Q: The target is a glyoxalase/bleomycin resistance/dioxygenase family protein from Paracidovorax.

Target sequence: MISFIFPNIFFQDPGLLLQFYVVELSLFEISADYGMNSRLIVAKENPNVGLVISEGDPAPVSSRPLFTMVVTEIEALFHRLANFNFSTGAELLTKQSLFEWPLGQNMTLKDPAGNIFIIERPYAA

Starting minibinder: SEEEAVRLLNLIEDLQELRDYFFANDPSEEERDRMKKETAEKYDYVFNEKTKRMIPKSEAEAQQ

A: All structures and outcomes here are model predictions, untested by experiment.

Q: Can Leu11→Met, in the binder's first helix, out-bind the starting design?

A: No, it is predicted to fall short. Methionine lies against the target's Pro102 as leucine does, but the binder's Tyr45 loses contact with that proline. The more flexible side chain may support the surrounding packing less well.

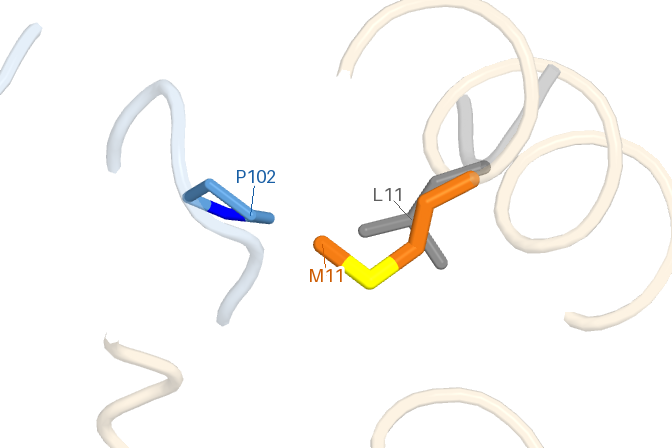
Leu11→Met beside the target's Pro102, with the old side chain gray, the new one orange and target residues blue. Only one of the repeated predictions is pictured each time, with dashes for its possible hydrogen bonds; the discussion ignores those that don't recur across predictions.

Q: Should Leu8→Trp, in the same helix, be considered a gain-of-binding mutation?

A: No, it loses binding in the model. Leucine touches the target's Pro102, whereas tryptophan meets neighboring Leu103. The binder's Leu15 trades target Phe99 for Pro102, while its Arg19 leaves target Trp101 and its Tyr45 leaves Pro102. The bulky ring seems to disturb the fit along the helix.

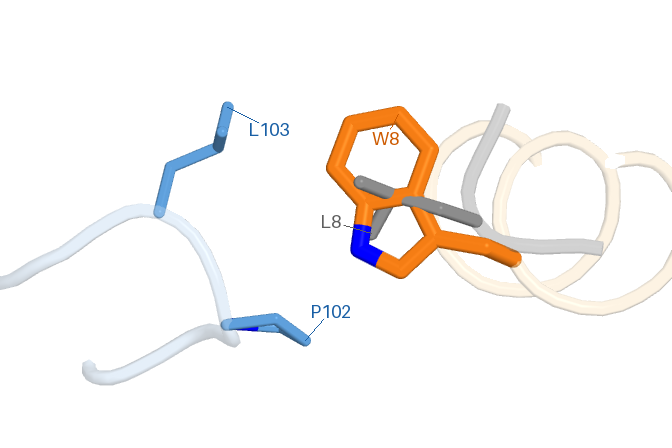
Leu8→Trp with the target's Pro102 and Leu103.

Q: Is Arg53→His, on the binder's second strand, a stronger or weaker binder than the incumbent, still the starting design?

A: Weaker, by prediction. Both side chains rest against the target's Tyr123, so the contacts do not explain the loss.

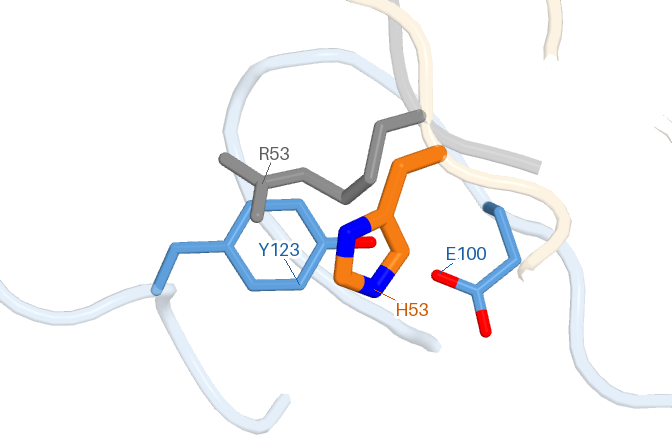
Arg53→His with the target's Glu100 and Tyr123.

Q: Would the adjacent Lys52→Tyr be expected to raise or lower binding?

A: Lower it sharply, most likely. Lysine lies against the target's Glu100, a natural partner for a positive charge. Tyrosine cannot be placed reliably, so any structural explanation is uncertain.

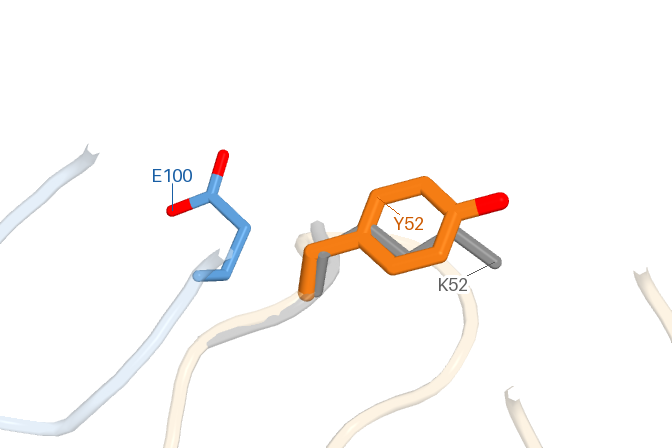
Lys52→Tyr with the target's Glu100.

Q: Can Phe22→Tyr, in the first helix, out-bind the incumbent?

A: No, the prediction is a tie. Either ring contacts the target's Phe99, which the binder's Lys36 now touches too. The added hydroxyl seems tolerated without offering an advantage, and Phe22 stays.

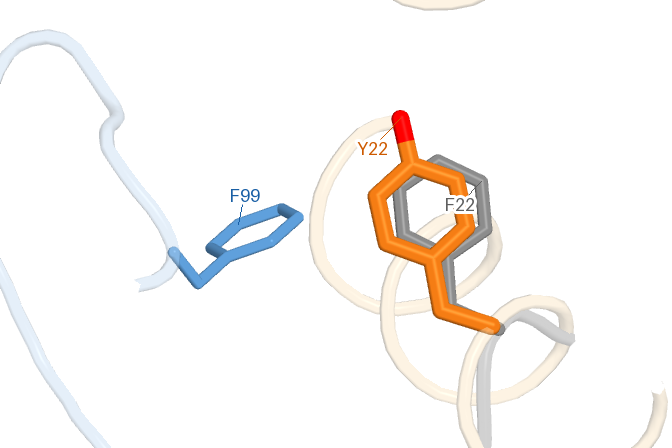
Phe22→Tyr beside the target's Phe99.

Q: Does Lys52→His count as a gain-of-binding mutation?

A: No, it is modelled as neutral, so lysine stays. Histidine keeps the contact with the target's Glu100. Since it is mostly uncharged at neutral pH, losing lysine's charge cannot readily account for the tyrosine result.

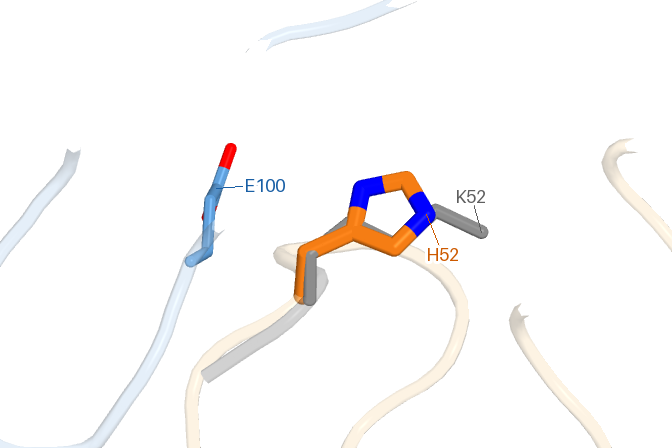
Lys52→His beside the target's Glu100.

Q: Is Arg32→Glu, in the second helix, stronger or weaker than the incumbent?

A: Weaker, the model says. Arginine only grazes the target's Lys95 and Gln96, and glutamate just brushes Gln96. The binder's Lys36, however, loses its hydrogen bond to the backbone of target Glu100 and settles against Phe99. The charge reversal may act indirectly, by shifting that nearby lysine.

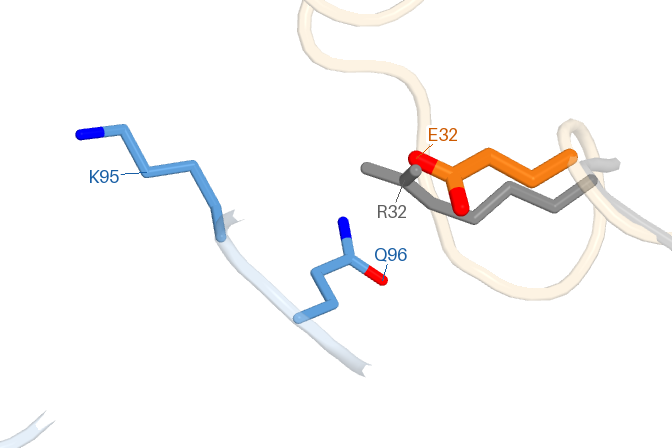
Arg32→Glu with the target's Lys95 and Gln96.

Q: Relative to the incumbent, would Phe23→Met in the first helix be expected to raise or lower binding?

A: Raise it greatly, most likely, and this design becomes the incumbent. Methionine meets the same target residues, Leu93 and Thr108, while the binder's Leu15 gains contact with target Pro102. A slender, flexible hydrophobic chain may fit this patch better than a rigid ring, letting the helix settle.

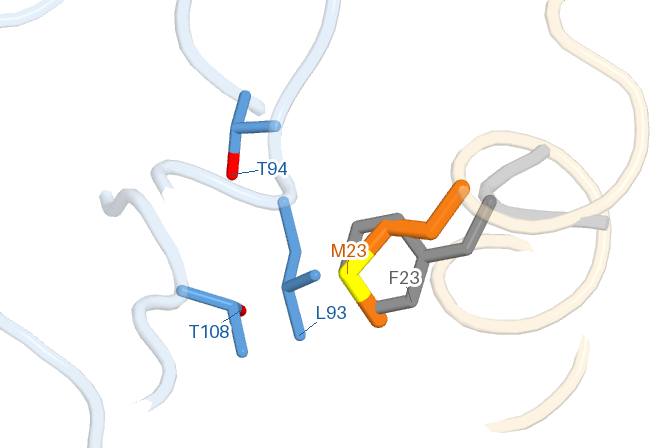
Phe23→Met with the target's Leu93, Thr94 and Thr108.

Q: With Met23 in place, can Phe22→Leu out-bind the incumbent?

A: No, it falls short in the prediction. Leucine still reaches the target's Phe99, and the binder's Arg32 gains contact with target Gln96, but binder Lys36 loses its hydrogen bond to the Glu100 backbone. Given the tie with tyrosine, position 22 appears to prefer an aromatic ring.

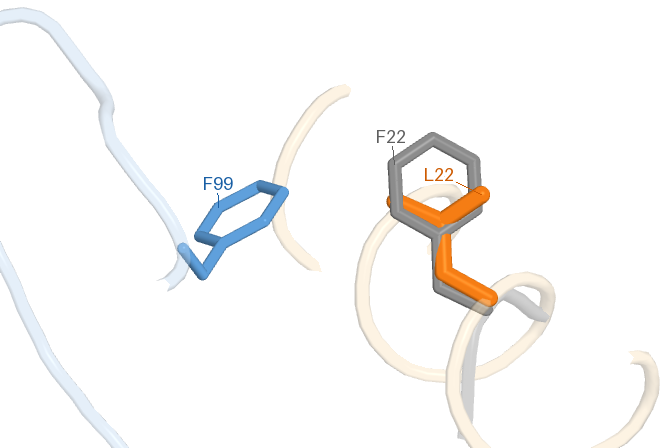
Phe22→Leu beside the target's Phe99.

Q: Should Arg19→Val, also in the first helix, be considered a gain-of-binding mutation?

A: No, a large loss is predicted. Arginine lies along the target's Phe99 and Trp101 and hydrogen-bonds to its Asn106. Short, nonpolar valine keeps only Phe99, and the binder's Ile12 also loses target Pro102. This site probably needs both reach and a polar tip.

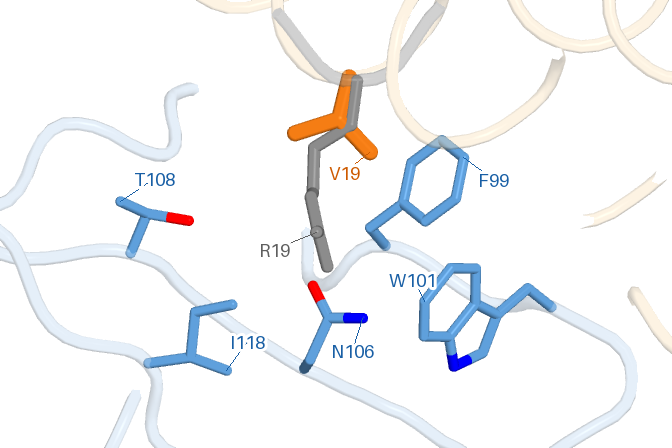
Arg19→Val with the target's Phe99, Trp101, Asn106, Thr108 and Ile118.

Q: Is Leu8→Gln a stronger or weaker binder than the incumbent?

A: Neither; it is computed to be about on par, and leucine stays. Glutamine only skims the target's Pro102, so leucine's closer contact apparently contributes little. Position 8 seems to accept polarity more readily than tryptophan's bulk.

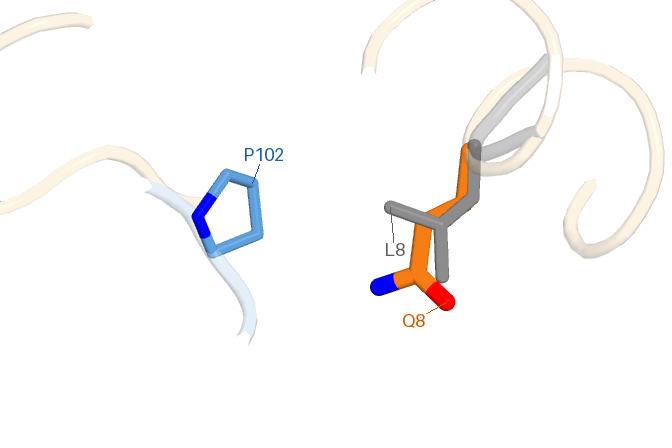
Leu8→Gln near the target's Pro102.

Q: Would Arg53→Phe be expected to raise or lower binding?

A: Lower it, most likely. Phenylalanine keeps the contact with the target's Tyr123, but the binder's Arg19 loses target Trp101. Neither ring tried here matches arginine, perhaps because its length or positive charge suits the tyrosine better.

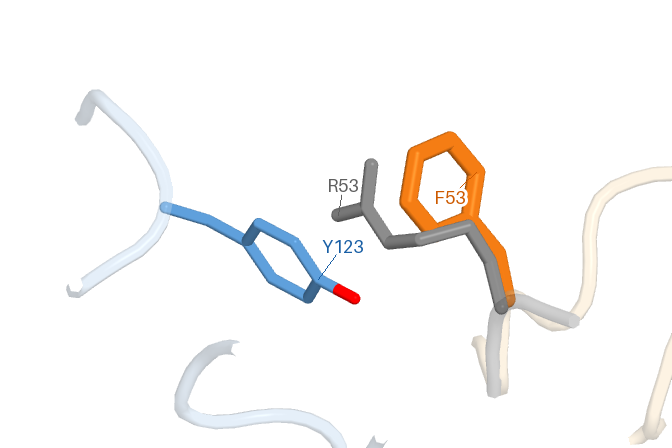
Arg53→Phe beside the target's Tyr123.

Q: Can Leu15→Tyr, midway along the first helix, out-bind the incumbent?

A: No, it is predicted to bind less well. Like leucine, tyrosine touches the target's Phe99, Trp101 and Pro102, and the binder's Leu11 and Met54 gain contacts with Pro102 and Trp101, respectively. But binder Ile12 loses Pro102, and binder Arg19 loses both Trp101 and its hydrogen bond to target Asn106. The larger ring probably displaces its neighbors.

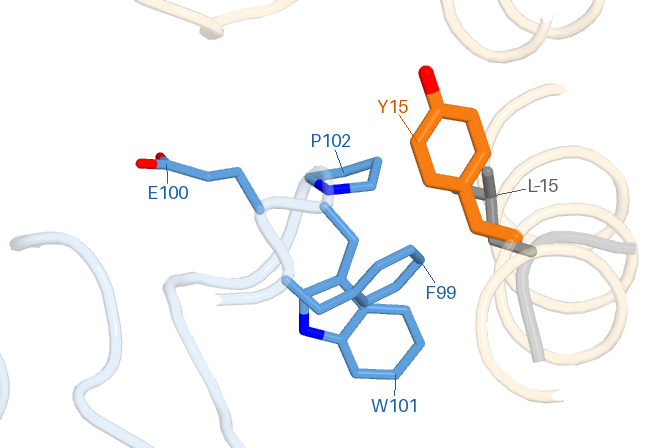
Leu15→Tyr with the target's Phe99, Glu100, Trp101 and Pro102.

Q: Does Lys36→Glu, in the second helix, gain binding?

A: No, it loses heavily in the model. In the incumbent, lysine contacts the target's Phe99 and hydrogen-bonds to the backbone of Glu100. Glutamate hardly reaches either, cannot donate that bond, and is probably repelled by Glu100. The binder's Arg32 gains a hydrogen bond to the backbone of target Lys95, but its Arg19 loses target Trp101.

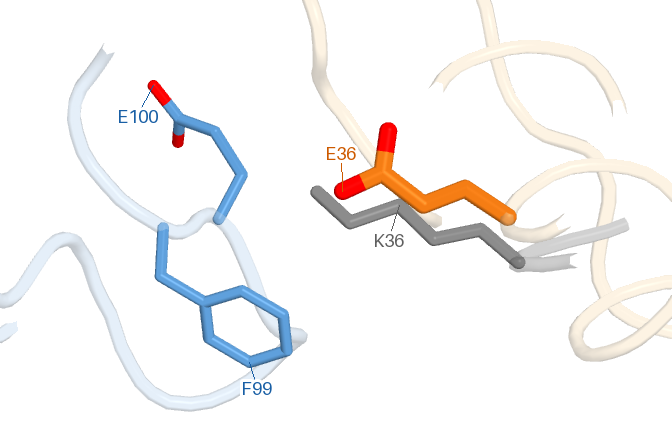
Lys36→Glu with the target's Phe99 and Glu100.

Q: Is Asp26→Leu, in the loop between the binder's helices, stronger or weaker than the incumbent?

A: Much weaker, by prediction. Aspartate sits against the target's Lys95 and hydrogen-bonds to Gln96. Leucine's side chain offers neither negative charge nor hydrogen bonding, a plausible cause, though its modelled position is too uncertain to interpret.

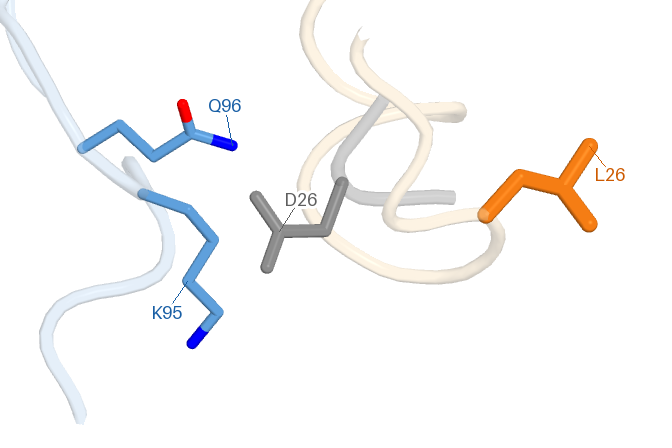
Asp26→Leu laid onto the earlier design's pose, with the target's Lys95 and Gln96.

Q: Relative to the incumbent, would Arg19→Trp be expected to raise or lower binding?

A: Lower it greatly, most likely. No dependable arrangement emerges to compare with arginine's contacts to the target's Phe99, Trp101 and Asn106. With small valine and large tryptophan both faring poorly, hydrophobic surface alone seems unable to replace arginine's flexible, hydrogen-bonding chain.

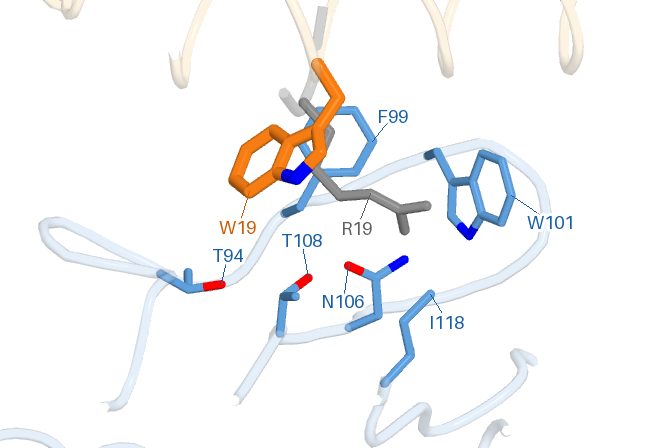
Arg19→Trp with the target's Thr94, Phe99, Trp101, Asn106, Thr108 and Ile118.

Q: Can Lys52→Arg out-bind the incumbent?

A: Yes, it is predicted to, and it becomes the incumbent. Arginine keeps lysine's contact with the target's Glu100 and adds a salt bridge, probably helped by its longer reach and broad charged tip. The binder's Lys36 also packs against Glu100, while its Glu29 now touches target Gln96 and hydrogen-bonds to Ser97, so the gain may be shared.

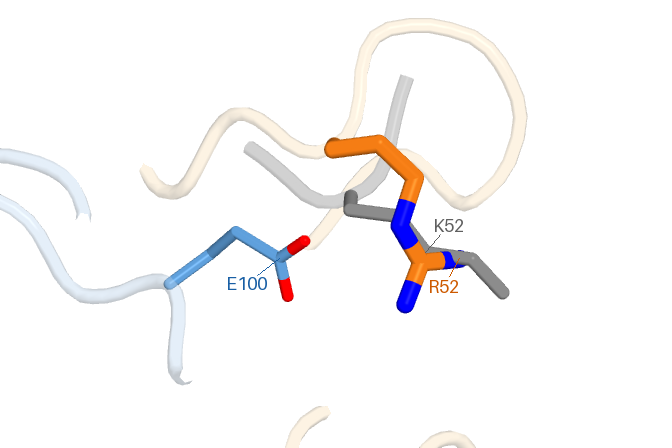
Lys52→Arg beside the target's Glu100.

Q: Which design is best overall?

A: The one carrying Phe23→Met/Lys52→Arg. It is predicted to bind far better than the start, and its interface is modelled with confidence.

Final sequence: SEEEAVRLLNLIEDLQELRDYFMANDPSEEERDRMKKETAEKYDYVFNEKTRRMIPKSEAEAQQ

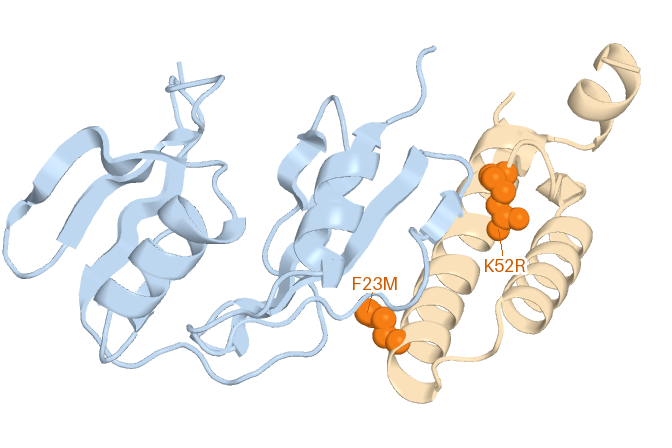
The whole final complex, with the target pale blue, the binder pale orange and the side chains that differ from the start as orange spheres.

Q: What does this target want from a binder?

A: The predictions favor a helix laid along the target's Phe99, Trp101 and Pro102. On the binder, Ile12, Leu15 and Gln16 cover Trp101, and Arg19 reaches past the aromatic rings to hydrogen-bond with target Asn106. Binder position 22 favors an aromatic ring against Phe99, and position 23 a flexible methionine against target Leu93 and Thr108.

Around that core, they favor matched polar groups: the binder's Lys36 and Arg52 form salt bridges with target Glu100, its Asp26 and Pro27 backbone hydrogen-bond to target Gln96, and its Arg53 rests on target Tyr123.

On the binder, they argue against bulky rings at 8, 15 and 19, tyrosine at 52, histidine or phenylalanine at 53, methionine at 11, glutamate at 32 or 36, and hydrophobic replacements for Arg19 or Asp26.